Side-chain replacements in a minibinder against a Cuscuta europaea protein

The surface this binder covers is a largely nonpolar stretch of helix, bordered by loops, on the Retrotransposon Copia-like N-terminal domain-containing protein of Cuscuta europaea. The 89-residue minibinder meets it mainly with its second helix, with some help from its third. Every structure and binding outcome here is a computer's judgment of the interface, not a measurement.

Target sequence: MTSNIIFPLNPTEDPSSPYYLHPSDHAGLRIISETLTGENFNAWKKSVTMAFSVKNKMGFLVASIAQPKSEDSVAYSVWYRINALILSWLIYSISPEICSTFLYFTSTKDLWDEIHLCYGKSDGPPCFASKNPLGNIP

Starting binder: SLSAEEVFKIVEELRKKYGLADFIRALHLLRINFAAYYGGGESEKEALVKALENAIEIIEEIDLESEEDKKAKEELLKILRELKEAVAQ

The two are predicted to dock like this:
Amino acid sequence: MTSNIIFPLNPTEDPSSPYYLHPSDHAGLRIISETLTGENFNAWKKSVTMAFSVKNKMGFLVASIAQPKSEDSVAYSVWYRINALILSWLIYSISPEICSTFLYFTSTKDLWDEIHLCYGKSDGPPCFASKNPLGNIP
Amino acid sequence: SLSAEEVFKIVEELRKKYGLADFIRALHLLRINFAAYYGGGESEKEALVKALENAIEIIEEIDLESEEDKKAKEELLKILRELKEAVAQ
């Protein structure tokens, strides 16, 4: 404390903060070594978890870091950029053949949860199955 | 000097014209990456140029076997490079 005049007051400037982006962290990177094919969910999940833990971004994925309510706030701008970046990384890790059902998610948490619903239990294409089981009850 | 709205109208037409899943994903990533740059405070022009560069790089790295697909790749790249130039003016 004694030698520092300036404290890191902005979490985007604090390397220990989940809001910090290293200069090498940009869109278009392939940081996840596994590509999701529908038959390798557990391997893919481990690869994503490892990559996002290294980048200190797991909180956005599991929503321990919440989306700010006001789109006009500075906090929303910071969250939005990180969410878009992480979404780009996740989408790029999904094989093109199955990616079409996941393209329109705007929240990384929602995408992560949906992939778990589709593939987290067994192999195959469970995504065509209804996500609303109560909607089929007469 | 094309606006984001004009660019994404063209990108949507390209998404419909080129049916390969690799191209569709790359074109969708273009939209996501634009949102990341623009939401991060870059100007609309700067965000479009960077997102187009990202999409071009992604598509350039796709390995394709059929000559028809290779031709489609080169056509798509040409269009995206022309869009990038038009936005940059």

Each mutant is built from the incumbent, the best design so far, and compared with it. Replacements are always in the binder, and the starting design is the first incumbent.

Binder R25, on helix 2, lies against target I91, Y92, P96 and C99 and hydrogen-bonds to the backbone of Y92 and I94, close to the like charge of target R30. Is R25F an upgrade?

Prediction: No, a steep downgrade, with no reliable placement of the binder. Phenylalanine removes the possible repulsion, but its rigid ring cannot make the backbone hydrogen bonds, which probably matter more.

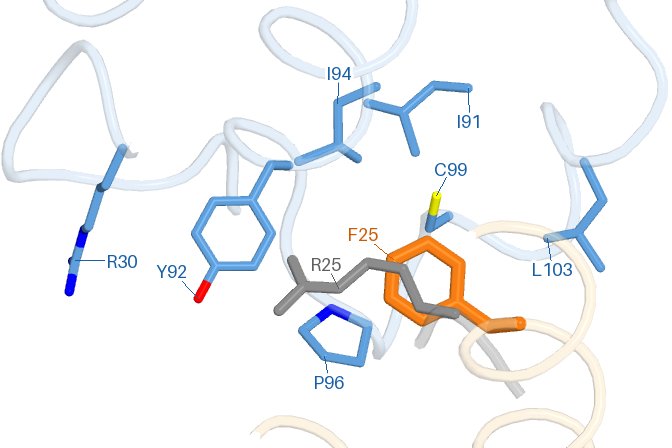
R25F beside target R30, I91, Y92 and P96, with the old side chain gray, the new one orange and target residues blue. Each close-up shows one of several predicted models, with close polar atoms joined by dashes; a bond that most other predictions lack is treated as absent in the text.

R25D puts a negative charge where the arginine reaches the target backbone near R30. Would you keep this mutant or drop it?

Prediction: Drop it; modelled binding suffers badly, and no convincing complex forms. Aspartate might attract target R30, but it is probably too short to fill the site and cannot donate hydrogen bonds to backbone carbonyls.

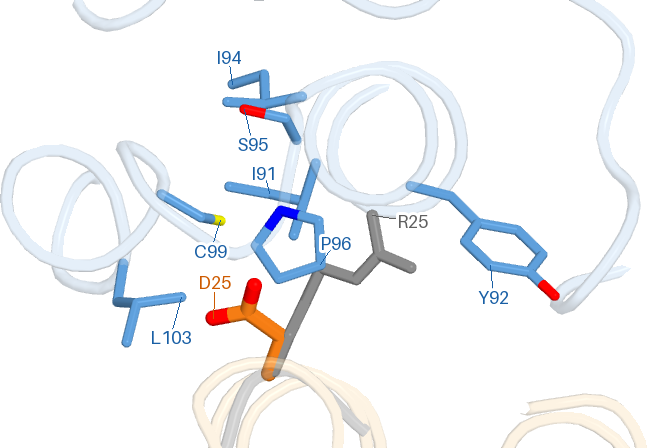
R25D overlaid on the incumbent's pose, with target Y92, I94 and P96.

On helix 2, binder I24 grazes target L103, while L29 rests on target S88, I91 and Y92. Binder I58 meets that same tyrosine from helix 3. Does I24W/L29V/I58Q reduce affinity for the target?

Prediction: Yes, it sharply reduces predicted affinity, leaving the binding arrangement uncertain. A bulky tryptophan, a shorter valine and a polar glutamine arrive together, so this mutant alone cannot assign blame.

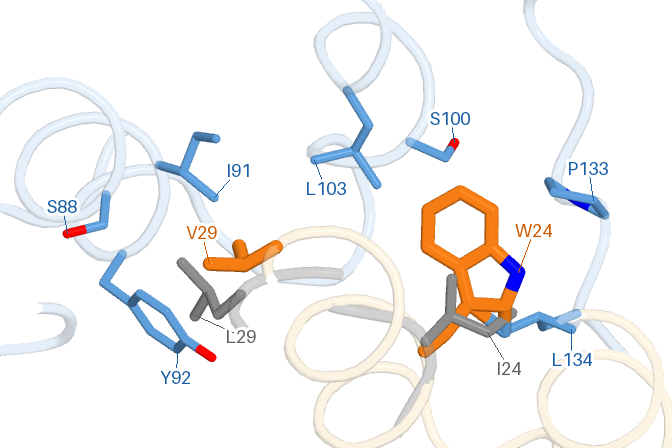
L29V and I24W with target S88, I91, Y92 and L103.

Binder D22 and A35, toward opposite ends of helix 2, touch target P96 and Y80 respectively, and E61 on helix 3 brushes target Y92. Can you tell whether D22L/A35G/E61R damages the interface?

Prediction: Yes, binding likely suffers greatly, and the binder has no settled position. Glycine may loosen the helix and give up contact with target Y80, though either charge change could also contribute.

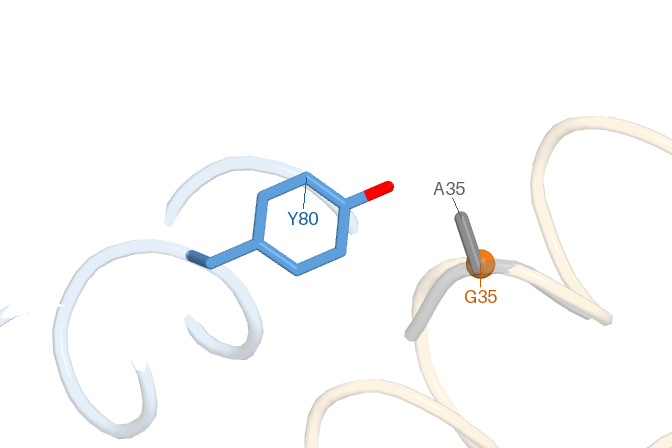
A35G overlaid on the incumbent's pose, with target Y80.

Is L29V alone, shortening the leucine that rests on target S88, I91 and Y92, an upgrade?

Prediction: No, a large downgrade, without a trustworthy bound structure. Valine is still hydrophobic, but it has less reach and suits a helix less well. This replacement could by itself account for the earlier loss with I24W/L29V/I58Q.

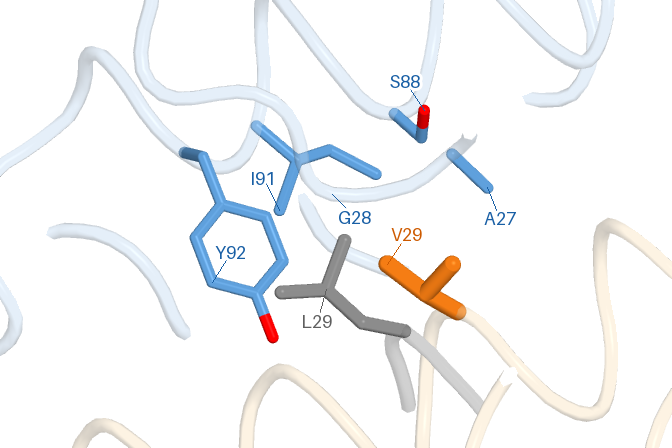
L29V with target S88, I91 and Y92.

Binder D22 touches target P96, R25 bonds to the target backbone, and I58 leans on target Y92. Would you keep D22F/R25M/I58V or drop it?

Prediction: Drop it; computed binding falls a long way, and the new contacts cannot be read reliably. Methionine is long and flexible but lacks arginine's hydrogen-bond donors. That is a plausible cause, although the other replacements are not cleared.

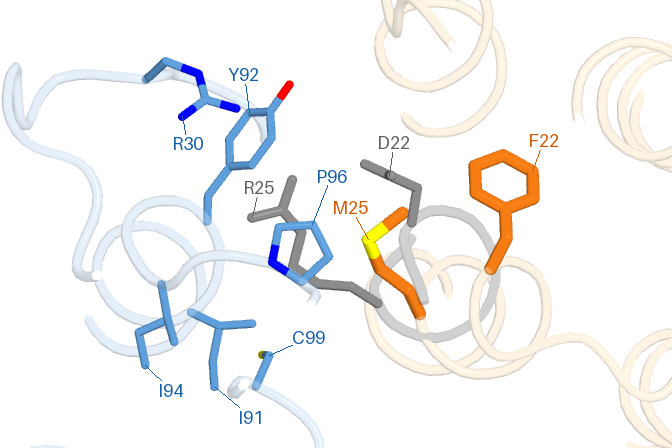
R25M and D22F overlaid on the incumbent's pose, with target R30, Y92 and P96.

Binder D22 and A35 sit against target P96 and Y80, while N54 on helix 3 only just reaches target A27. Does D22S/A35V/N54K reduce affinity?

Prediction: No, expected affinity stays about the same, so the starting design remains the incumbent. Serine keeps target P96, valine spans Y80 and A84, and lysine meets G28. Binder A21 and H28 also gain target E97 and I91 respectively. Extra contacts need not bring a benefit, and the charge at binder position 22 appears dispensable in this combination.

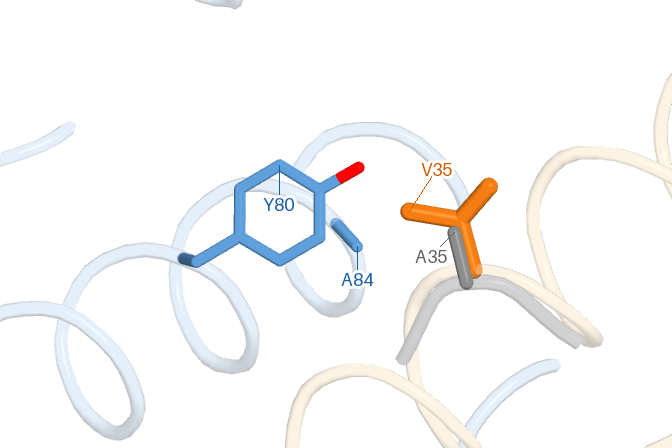
A35V with target Y80 and A84.

Binder L29 covers target S88, I91 and Y92, and one helical turn along, I32 covers target A84, L87 and S88. Would you be able to tell whether L29D/I32R damages the interface?

Prediction: Yes, binding likely suffers severely, and no dependable complex emerges. Both charged side chains would probably have to shed water against a mostly nonpolar patch that offers little in return.

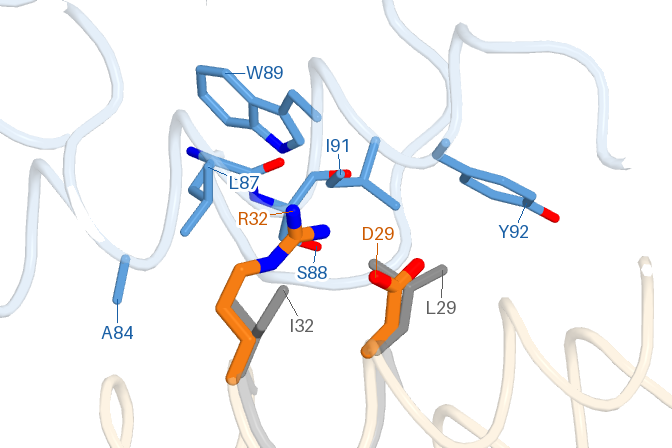
I32R and L29D overlaid on the incumbent's pose, with target A84, L87, S88 and I91.

Is L29F, which enlarges the side chain facing target S88, I91 and Y92, an upgrade?

Prediction: No, a major downgrade, with the binder's placement in doubt. Since both smaller valine and larger phenylalanine fare poorly, the site seems to select for leucine's shape as well as its hydrophobicity.

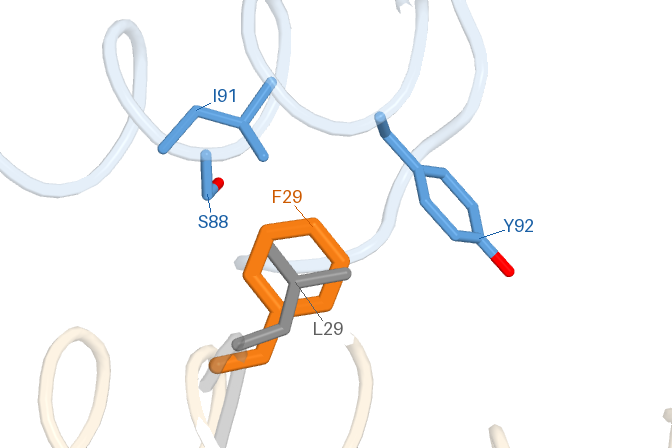
L29F with target S88, I91 and Y92.

R25N/E61D shortens both the arginine bonded to the target backbone and the glutamate that skims target Y92. Would you keep it or drop it?

Prediction: Drop it; modelled binding is much poorer, with no clear docking arrangement. Asparagine can donate hydrogen bonds but may not reach far enough. A contribution from E61D cannot be excluded.

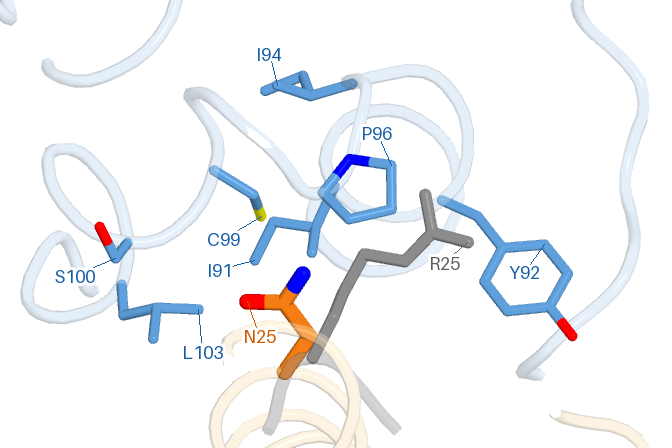
R25N with target I91, Y92, I94 and P96.

Binder A21, near the start of helix 2, touches target P96, and I58 touches target Y92. Does A21P/I58Q reduce affinity?

Prediction: No, it raises predicted affinity, and this mutant becomes the incumbent. Proline and glutamine keep the same partners, so the contacts do not explain the gain. Proline may steady the beginning of the helix, or glutamine may suit a partly exposed edge, but neither is tested alone.

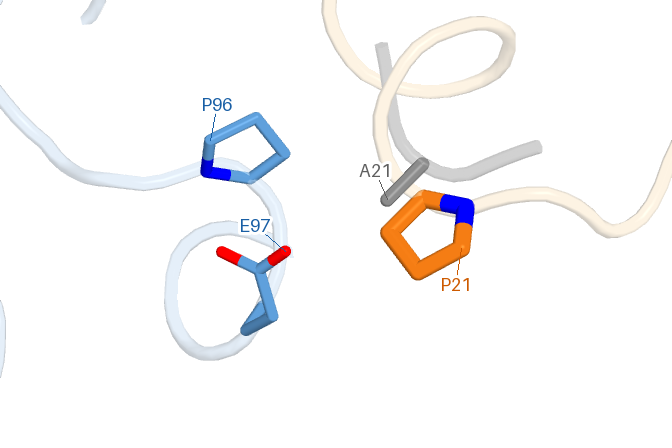
A21P with target P96 and E97.

Binder N54, on helix 3, makes only glancing contact with target loop residues A27 and G28. Can you tell whether N54I damages the interface?

Prediction: No, it likely benefits binding greatly, and N54I joins the incumbent. Isoleucine settles against both loop residues, while binder H28 gains contact with target Y104. Alanine and glycine offer no polar side chains to pair with, so a hydrophobic cover plausibly suits them better than an amide does.

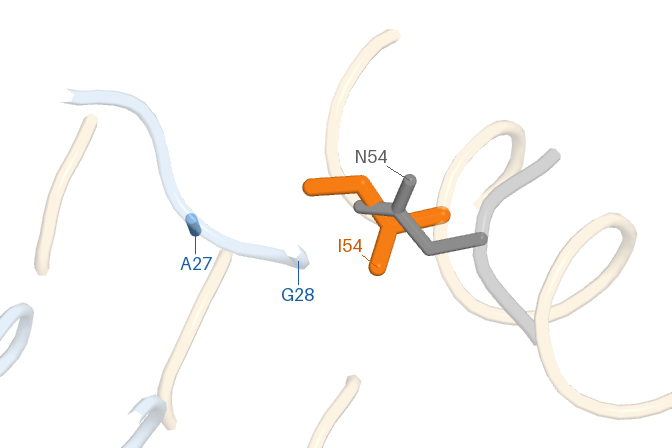
N54I with target A27 and G28.

Binder L29 and I32 lie along the target helix between A84 and Y92, while binder N33 touches target A27 and hydrogen-bonds to S88. Is L29F/I32P/N33A an upgrade?

Prediction: No, a severe downgrade that yields no credible complex. L29F is already harmful alone in the starting design, a mid-helix proline probably distorts the backbone, and alanine cannot keep the side-chain hydrogen bond. Their shares of the loss are unknown.

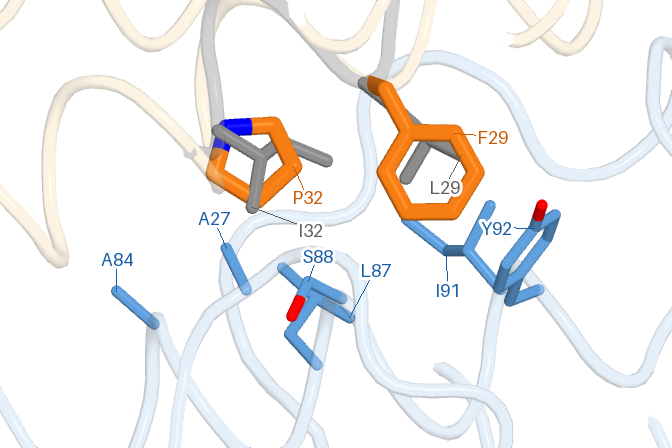
L29F and I32P with target A84, L87, S88 and Y92.

Late in helix 2, binder A35 touches target Y80, A36 touches target A84 and L85, and G39 hardly reaches target S77, Y80 and R81. Would you keep A35N/A36V/G39A or drop it?

Prediction: Keep it; computed binding improves, and all three replacements enter the incumbent. Asparagine adds a hydrogen bond to target Y80, valine stays on A84 and L85, and alanine rests against Y80 and R81, although binder I54 loses target G28. The new bond, fuller packing and a steadier helix could each help, but no replacement can be singled out.

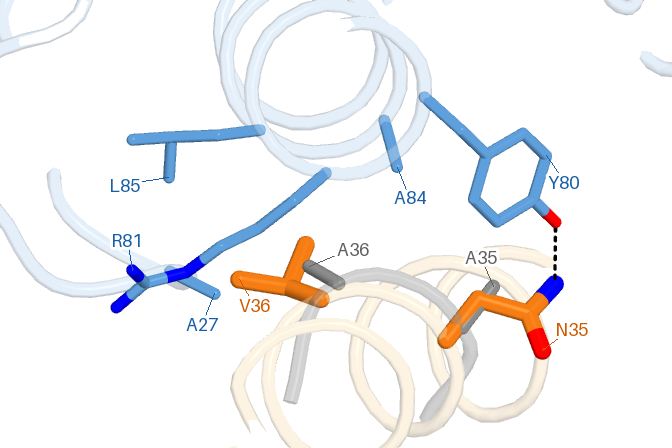
A36V and A35N with target Y80, R81, A84 and L85.

Binder R25 still bonds to the backbone of target Y92 and I94, near target R30. Does R25E reduce affinity?

Prediction: Yes, expected affinity drops steeply, and the binder cannot be placed with confidence. Glutamate reaches further than aspartate but likewise lacks donors, suggesting that attraction to target R30 cannot substitute for the backbone bonds.

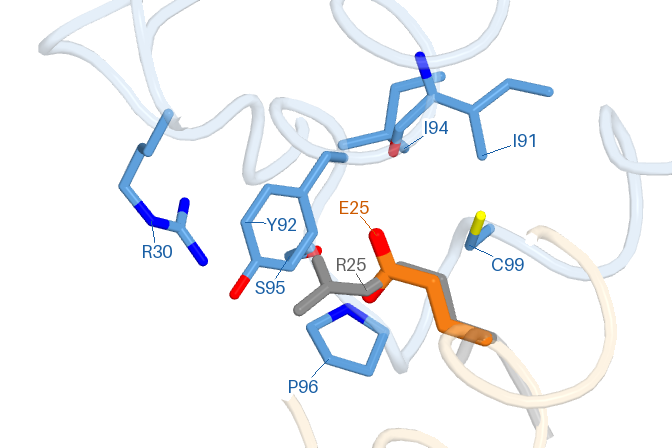
R25E overlaid on the incumbent's pose, with target R30, Y92 and I94.

Binder R15, on helix 1, hydrogen-bonds to target Y104, P21 meets target P96, and I32 covers target A84, L87 and S88. Would you be able to tell whether R15W/P21I/I32K damages the interface?

Prediction: Yes, binding likely suffers heavily, with the bound geometry unresolved. Lysine on a largely nonpolar patch is a reasonable suspect, but losing the arginine's hydrogen bond or the proline may matter too.

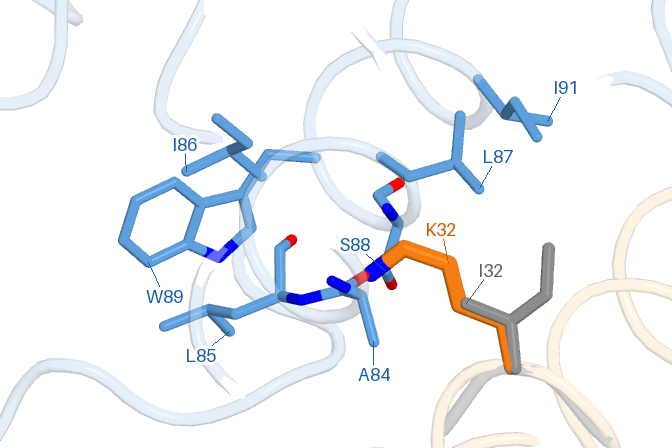
I32K overlaid on the incumbent's pose, with target A84, L87 and S88.

Binder I32 sits on target A84, L87 and S88, and V36 on target A84 and L85. Is I32D/V36L an upgrade?

Prediction: No, a deep downgrade, giving no reliable view of the contacts. Burying aspartate is probably costly, and leucine may crowd its site. Every mutant with a charge at position 32 fares badly, though each carries other replacements.

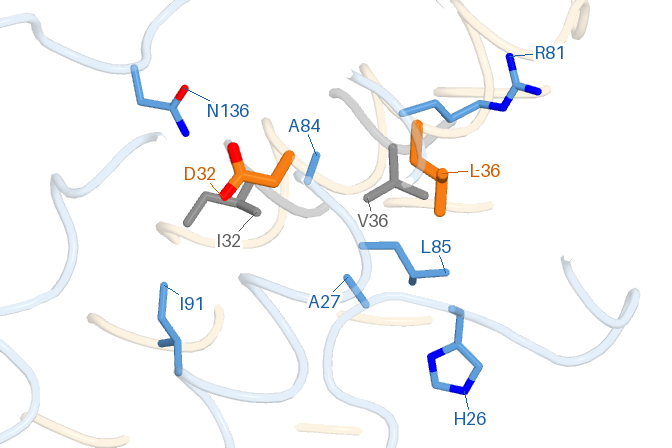
V36L and I32D with target A27, R81, A84 and L85.

R25H puts an imidazole ring in place of the arginine that touches target Y92, P96 and C99 and bonds to the backbone of Y92 and I94. Would you keep it or drop it?

Prediction: Drop it; modelled binding suffers, though less drastically than with the other replacements here. Histidine bonds to the backbone of target I91 and I94 and lies against I91, Y92, P96 and C99, while binder I32 loses target A84. Keeping backbone bonds may preserve the complex, with the shorter side chain perhaps shifting the helix.

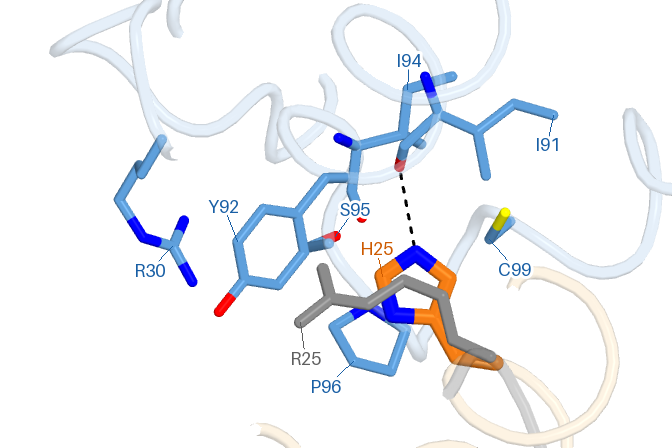
R25H with target I91, Y92, I94, P96 and C99.

Binder N35 rests against target Y80 and hydrogen-bonds to it. Does N35K reduce affinity?

Prediction: No, it leaves predicted affinity about as it is, and the incumbent keeps asparagine. Lysine still lies against target Y80 but makes no hydrogen bond, suggesting that this bond contributes little.

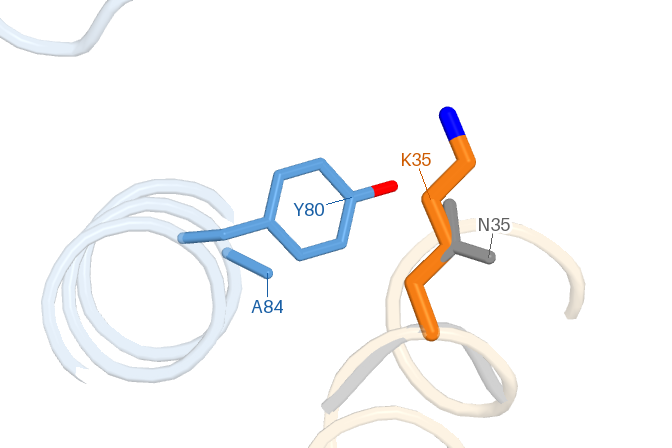
N35K with target Y80 and A84.

The best design overall is A21P/A35N/A36V/G39A/N54I/I58Q. It is predicted to bind far better than the starting design, and its interface is modelled with confidence.

Final binder: SLSAEEVFKIVEELRKKYGLPDFIRALHLLRINFNVYYAGGESEKEALVKALEIAIEQIEEIDLESEEDKKAKEELLKILRELKEAVAQ

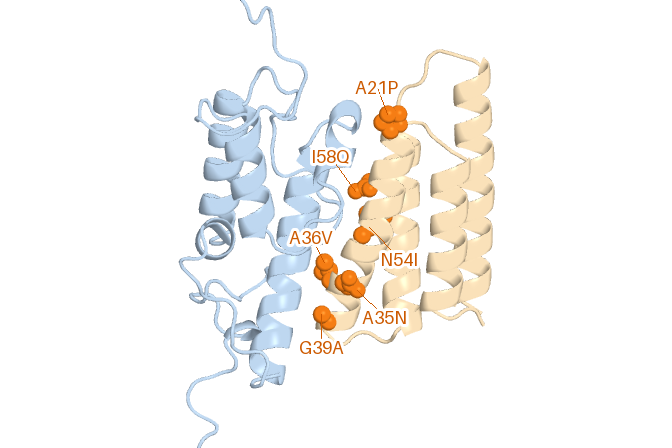
The final complex, with the target pale blue, the binder pale orange and side chains that differ from the start as orange spheres.

Against this target, the predictions favor a binder anchored by helix 2. Position 25 does best with arginine, apparently because it is long enough to donate hydrogen bonds to the target backbone at Y92 and I94, despite nearby target R30. Position 29 prefers leucine against target S88, I91 and Y92. Isoleucine at 32 looks worth preserving, as does the asparagine at 33 that bonds to target S88, though both are changed only in combinations.

Around that core, the clearest predicted gain comes from hydrophobic isoleucine at 54, beside the target loop at A27. Proline at 21 with glutamine at 58 is favored as a pair, and asparagine, valine and alanine at 35, 36 and 39 as a group, with lysine serving about equally at 35. The predictions argue against acidic or purely nonpolar side chains at 25, against shrinking or enlarging the leucine at 29 and, less directly, against charge or proline at 32.